# A minibinder for a Mor transcription activator domain-containing protein

The target is a Mor transcription activator domain-containing protein from Bacillota.

Target sequence: MRYVNAHDVLPEELLMEIQKYVQGDLIYVPKPQKERIQWGALSGERQRLQKRNEHIKEQYQDGMPLLKLAEQYHLSIETIKKIIYKK

Starting binder: SPLKEVPLPESIVRRIWDSTRDLIDELAGDDPDIEVVVPIAFGPGAEESITPESVERVSGVPAKRRRVLVIVVN

Modelled complex:
């Protein structure tokens, strides 16, 4: 687990807003809704990578050779294998 | 008090994740199958109650597919 001090990562006014909803000493912050993940540059990049990897897996299931996948996506054969055989 | 999901407004949830985005991306790396889970602990020692079991319970994400960023408020 990575531990950070809230004052190092969150604005003070955001902490004050959060506390208006807190009734205890522990909360879980849910992942933002799927549509809102698309708004962040880094969140959008992660979503694009997930969709790319899904397409790679689908094309492999449909019989596309590893070498053709590597060429099509500009990835090494080893990277293609990691995407397909990843647990 | 157990670790639980609090019904925060979506705008507050977004601001928390946007403010911690660099740390979240560092923890996830380039692995799209890793989900980052973000509990917040208020007060000294509250983070000790954040356990692998409690994180799995609230998030539904098994340990091998998650990284945890604990925000501690003192």
């Amino acid at each position: 687990m990575r531990y950070v001090n809230a004052h190092d990562v969150l604005p003070e006014e955001l902490l004050m807003e959060i506390q208006k909803y807190v009734q205890g000493d522990l909360i879980y912050v849910p992942k933002p809704q799927k549509e809102r993940i698309q708004w962040g540059a880094l969140s959008g990049e992660r979503q694009r990578l997930q969709k790319r990897n899904e397409h790679i897996k689908e094309q492999y299931q449909d019989g596309m050779p590893l070498l053709k996948l590597a060429e099509q996506y500009h990835l090494s054969i080893e990277t293609i294998k990691k995407i397909i055989y990843k647990k | 008090s157990p670790l639980k999901e609090v019904p925060l407004p979506e705008s507050i949830v977004r601001r928390i994740w946007d403010s911690t985005r660099d740390l979240i991306d560092e923890l996830a790396g380039d692995d799209p199958d890793i989900e980052v889970v973000v509990p917040i602990a208020f007060g000294p020692g509250a983070e000790e109650s954040i356990t692998p079991e409690s994180v799995e319970r609230v998030s539904g994400v098994p340990a091998k597919r998650r990284r945890v960023l604990v925000i501690v408020v003192n």

Every structure and outcome here is a computed prediction, with nothing measured in the lab.

## The first helix and its flanking loops

Trial 1 changes the binder's leucine 8 to methionine, arginine 21 to asparagine and isoleucine 34 to glutamate. Predicted binding weakens relative to the parent sequence, meaning the best design so far. Met8 keeps leucine's contact with target Tyr21 and adds Ile18, while the other two positions had little contact to lose. Binder Val70 leaves target Met1, but no single cause stands out.

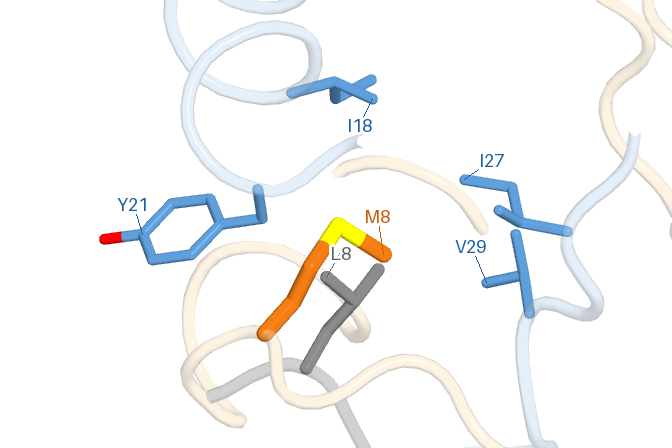
Leucine 8 to methionine near target Ile18, Tyr21, Ile27 and Val29, with the old side chain gray, the new one orange and the target blue. Each close-up shows one of several predicted models, with close polar atoms joined by dashes; only those that persist from model to model count as bonds in the text.

Trial 2 takes arginine 21 to lysine and aspartate 33 to lysine, and predicted binding holds about steady. Arg21 only grazed target Leu42, Asp33 stood clear, and neither lysine engages the target. Reversing a charge away from the interface seems to cost little.

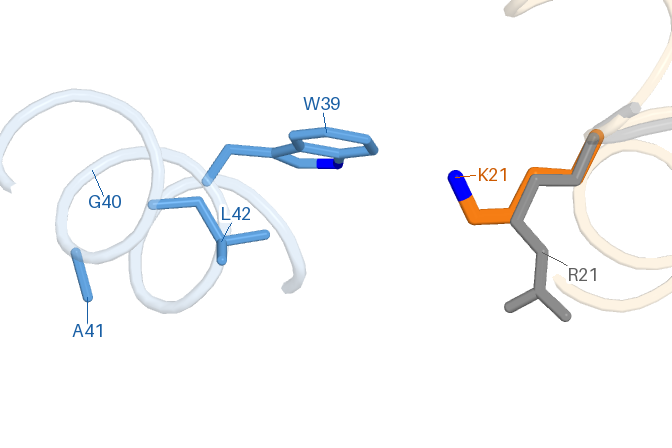
Arginine 21 to lysine, with target Trp39, Gly40, Ala41 and Leu42.

For trial 3, with leucine 8 to isoleucine, valine 13 to lysine and leucine 23 to tyrosine, we'd expect binding on par with the parent sequence. Ile8 still rests on target Tyr21. Lys13 keeps target Val29 and trades Pro32 for Pro30, while the larger Tyr23 reaches beyond target Val4 to Arg2 and Val9. More contact need not mean a better design.

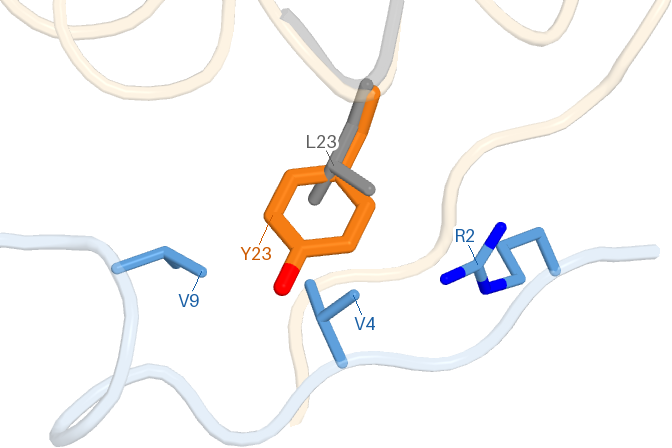
Leucine 23 to tyrosine beside target Arg2, Val4 and Val9, with the old binder overlaid on the new pose.

In trial 4, arginine 14 to histidine and serine 19 to lysine have essentially no predicted effect. His14 meets target Pro32, where arginine had no lasting partner, and Lys19 lies against target Leu10 and Pro11, which serine only brushed. These contacts are probably too peripheral to matter much.

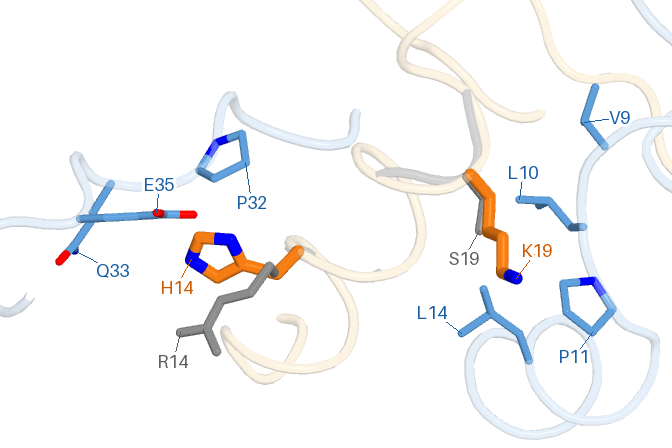
Serine 19 to lysine and arginine 14 to histidine, overlaid on the new pose, near target Leu10, Pro11 and Pro32.

## The strands and the N-terminal loop

Trial 5, leucine 3 to phenylalanine with valine 72 to leucine, is predicted to outperform the parent sequence. Phe3 covers the same target residues as leucine: Leu26, Ile27 and Tyr28. Leu72, in the second strand, keeps its backbone hydrogen bonds to target Val4 and Ala6, and its longer side chain now reaches Tyr3. That hydrophobic contact may help, though binder Lys4 also switches its backbone pairing from target Tyr28 to Leu26. Both mutations enter the parent sequence.

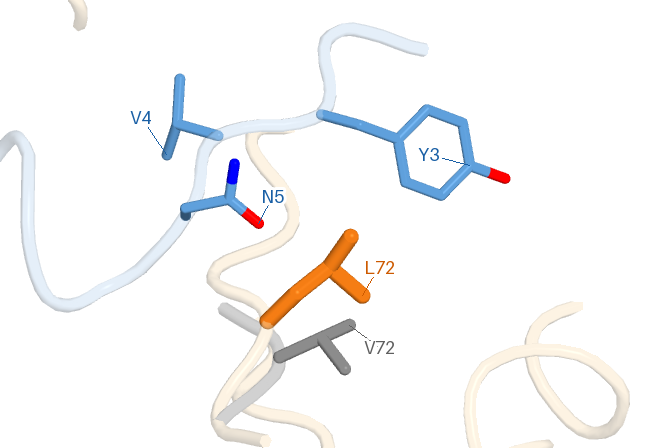
Valine 72 to leucine, with target Tyr3, Val4 and Asn5.

With arginine 21 to methionine and isoleucine 40 to glycine in trial 6, predicted affinity falls far below that of the parent sequence. The variant cannot be placed reliably on the target. Arg21 had touched target Ser43, but Ile40 is the likelier loss: it paired with the backbone of target Ile27 and nestled against Ile27 and Val29. Glycine removes that hydrophobic side chain and tends to destabilize strands.

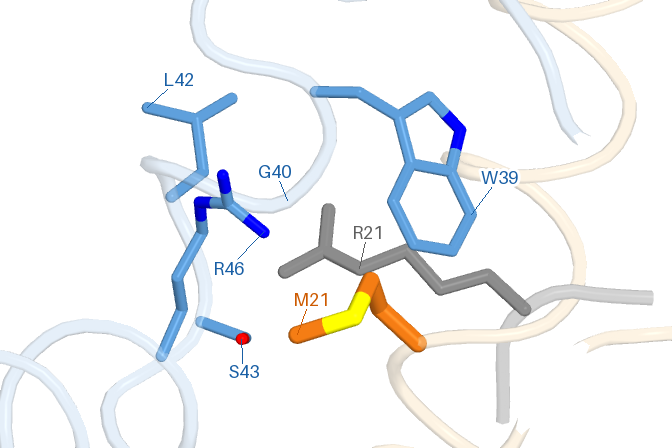
Arginine 21 to methionine, laid onto the earlier pose, near target Trp39, Leu42, Ser43 and Arg46.

Trial 7 makes valine 13 to threonine and phenylalanine 42 to tryptophan, and the prediction is about unchanged. Thr13, shaped like valine, retains target Val29 and Pro32 but gives up Pro30. Trp42 keeps the backbone bond to target Asp25 and the contacts with Gln19, Val22 and Ile27, adding Ile18. The site apparently accommodates either aromatic ring.

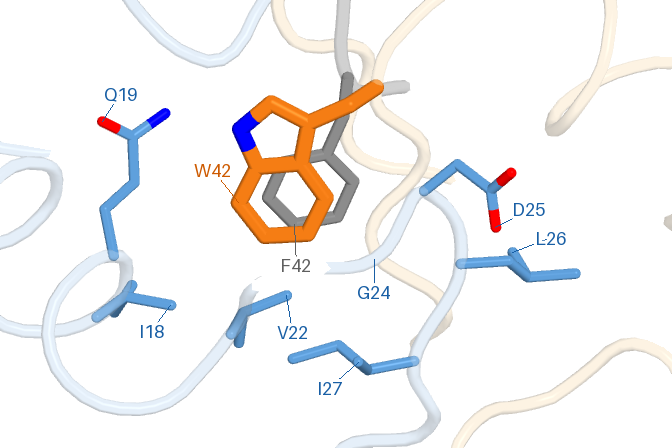
Phenylalanine 42 to tryptophan among target Ile18, Gln19, Val22, Asp25 and Ile27.

When trial 8 applies leucine 8 to phenylalanine, aspartate 33 to glutamate and valine 70 to asparagine, binding is expected to weaken. Phe8 spreads from target Tyr21 to Ile18 and Ile27, while binder Val13 loses target Val29, perhaps through crowding. Position 33 stays out of contact. Asn70 keeps the strand pairing and adds a hydrogen bond to target Arg2's backbone, but asparagine suits strands less well than valine. Either crowding or a poorer strand could be responsible.

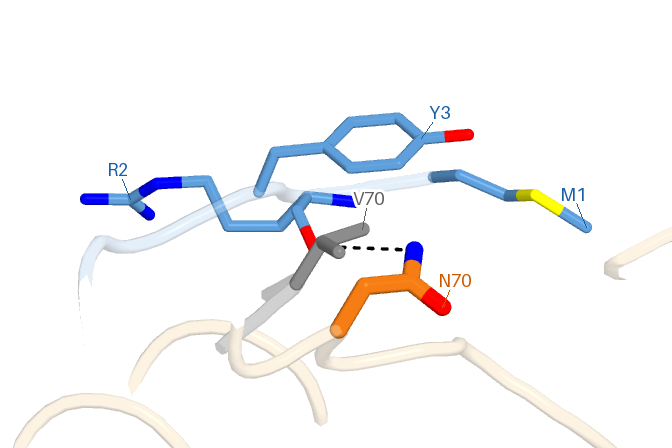
Valine 70 to asparagine beside target Met1, Arg2 and Tyr3.

For trial 9, valine 6 to isoleucine and valine 38 to methionine, we'd expect binding comparable to the parent sequence. Ile6 holds target Tyr21 and Ile27 but loses Val22. Position 38 bonds to target Val29 through its backbone, which methionine does equally well.

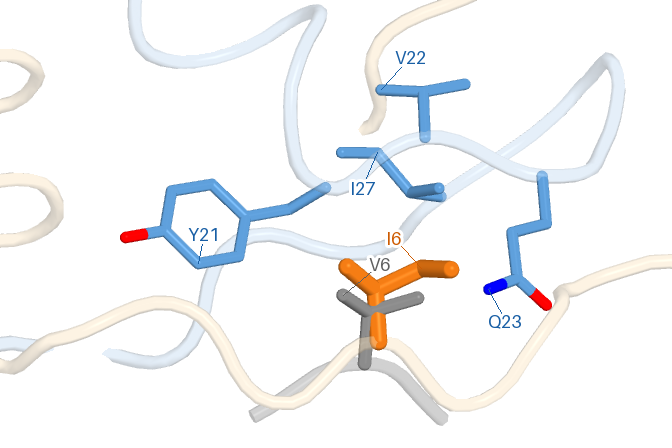
Valine 6 to isoleucine, with target Tyr21, Val22, Gln23 and Ile27.

## The helices and their neighboring strands

In trial 10, arginine 15 to methionine, glutamate 26 to isoleucine and leucine 69 to threonine have an unfavorable predicted effect. Met15 preserves the contact with target Leu14. Target Arg2, however, loses both its salt bridge to Glu26 and its contact with Leu69, as the shorter Thr69 reaches only target Val4. Uncovering Arg2 is a plausible cause, although binder Val38 also loses its backbone bond to target Val29.

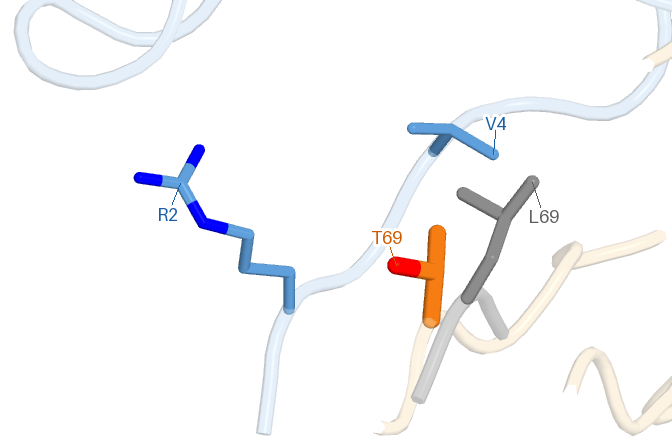
Leucine 69 to threonine beside target Arg2 and Val4, with the old binder overlaid on the new pose.

Trial 11, serine 19 to threonine with alanine 41 to valine, is predicted to perform about as well as the parent sequence. Thr19 firms up a faint contact with target Pro11. Val41, like alanine, merely skims target Asp25 and Leu26, so the added bulk finds little use.

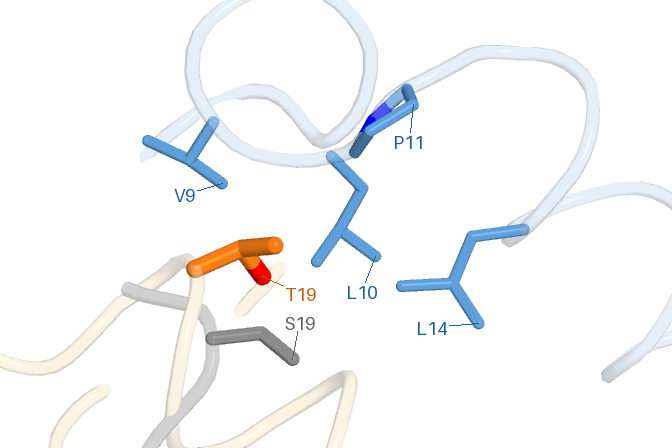
Serine 19 to threonine near target Val9, Leu10, Pro11 and Leu14.

After arginine 15 to lysine and aspartate 30 to serine in trial 12, predicted affinity stays roughly level. Lysine offers a similar charge and hydrocarbon stem, and still leans on target Leu14. Ser30 gives up only fleeting contacts with target Leu49 and Arg52.

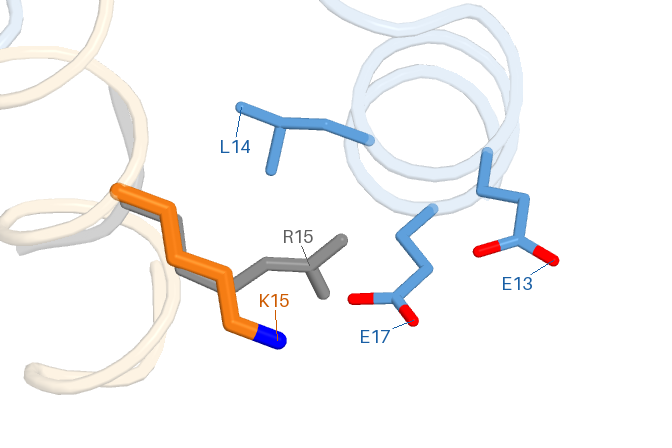
Arginine 15 to lysine, with target Glu13, Leu14 and Glu17.

Trial 13 combines leucine 23 to tyrosine with serine 59 to aspartate, and predicted binding is greatly weakened. Tyr23 settles against target Val4 and Val9, which leucine only grazes in this parent sequence. Asp59, in the second helix, loses serine's contact with target Tyr28, and the binder shifts position. Since Tyr23 was tolerated in trial 3, suspicion falls on the aspartate, whose charge would be costly to bury against an aromatic ring.

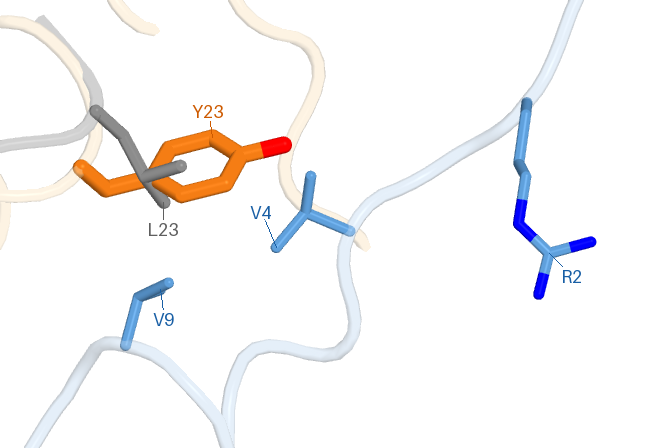
Leucine 23 to tyrosine beside target Arg2, Val4 and Val9.

When trial 14 introduces arginine 15 to methionine, serine 19 to alanine and arginine 21 to glutamate, predicted binding is largely unchanged. Met15 keeps target Leu14, Ala19 remains marginal, and Glu21 drops the contact with target Ser43. This tolerance at positions 15 and 21 suggests that the other mutations caused the losses in trials 6 and 10.

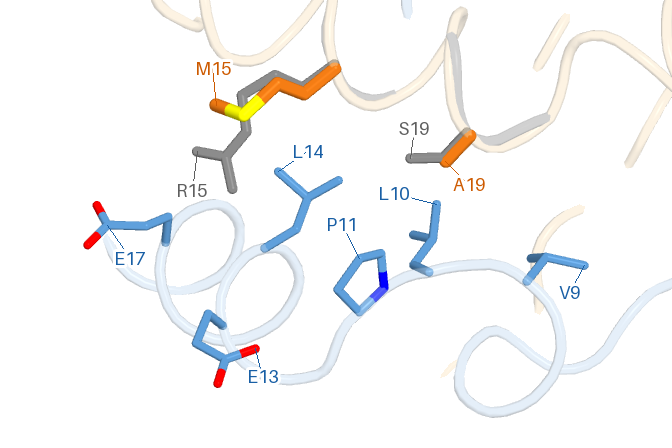
Arginine 15 to methionine and serine 19 to alanine, near target Val9, Pro11, Glu13 and Leu14.

## The N-terminal loop and its surroundings

For trial 15, proline 2 to aspartate and leucine 8 to glutamine, we'd expect weaker binding than with the parent sequence. Asp2 loosens proline's contact with target Leu26, and Gln8 loses target Tyr21 altogether. Both mutations put polar groups where nonpolar surfaces met, so either could contribute.

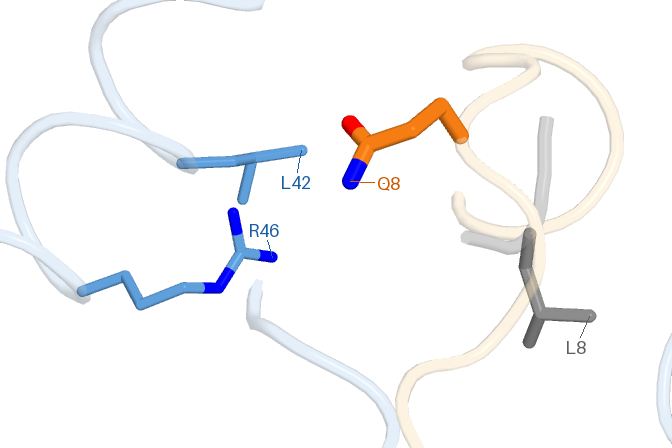
Leucine 8 to glutamine, with the old binder overlaid on the new pose and target Leu42 and Arg46 drawn.

In trial 16, phenylalanine 3 to leucine, arginine 14 to glutamate and proline 39 to isoleucine have a favorable predicted effect. Leu3 covers the same target patch, while binder Lys4 regains its backbone pairing with target Tyr28 and bonds to Gln23's backbone. Glu14 trades target Pro32 and Gln33 for Lys34, where opposite charges may help. Ile39 makes little contact, like proline, but may form a better strand. The contributions cannot be separated, and all three mutations are kept.

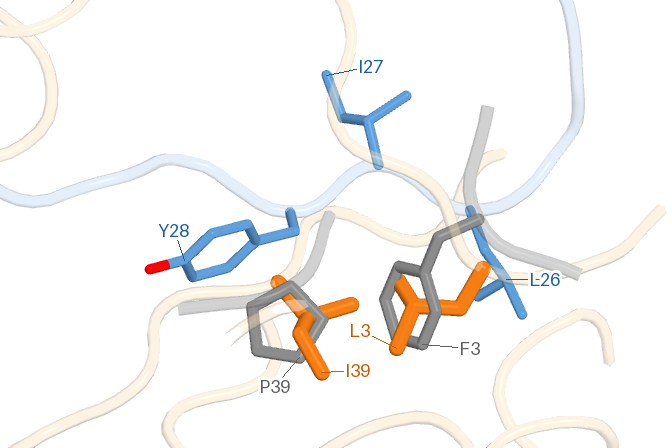
Phenylalanine 3 to leucine and proline 39 to isoleucine, overlaid on the new pose, beside target Leu26, Ile27 and Tyr28.

## The whole interface

The trial 16 variant is the best design overall, with a confidently modelled interface. It differs from the start by Glu14, Ile39 and Leu72.

Final binder: SPLKEVPLPESIVERIWDSTRDLIDELAGDDPDIEVVVIIAFGPGAEESITPESVERVSGVPAKRRRVLVILVN

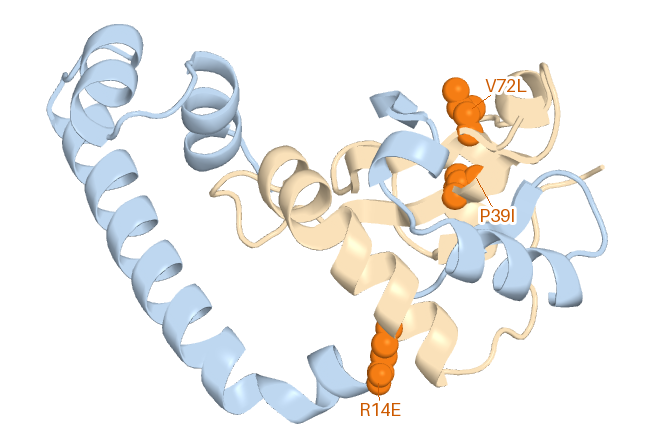
The final complex, with the target pale blue, the binder pale orange and the side chains that differ from the start as orange spheres.

The predictions favor a binder that pairs backbones with two target strands: binder residues 38, 40 and 42 with target Val29, Ile27 and Asp25, and binder residues 68, 70 and 72 with target Arg2, Val4 and Ala6. These strands appear to want hydrophobic side chains, notably Ile40, an aromatic at 42, Val70, and Leu72 against target Tyr3.

Around them, the favored binder has a hydrophobic residue at 3, leucine or isoleucine at 8 against target Tyr21, a small uncharged residue at 59 against target Tyr28, and Glu26 with Leu69 around target Arg2. Glu14 near target Lys34 may help, while binder positions 15, 19, 21 and 33 tolerate variety.

Although no mutation is tested alone, the predictions argue most strongly against glycine at 40 and aspartate at 59. They also discourage stripping target Arg2 of its partners or putting polar residues at binder positions 2, 8 and 70.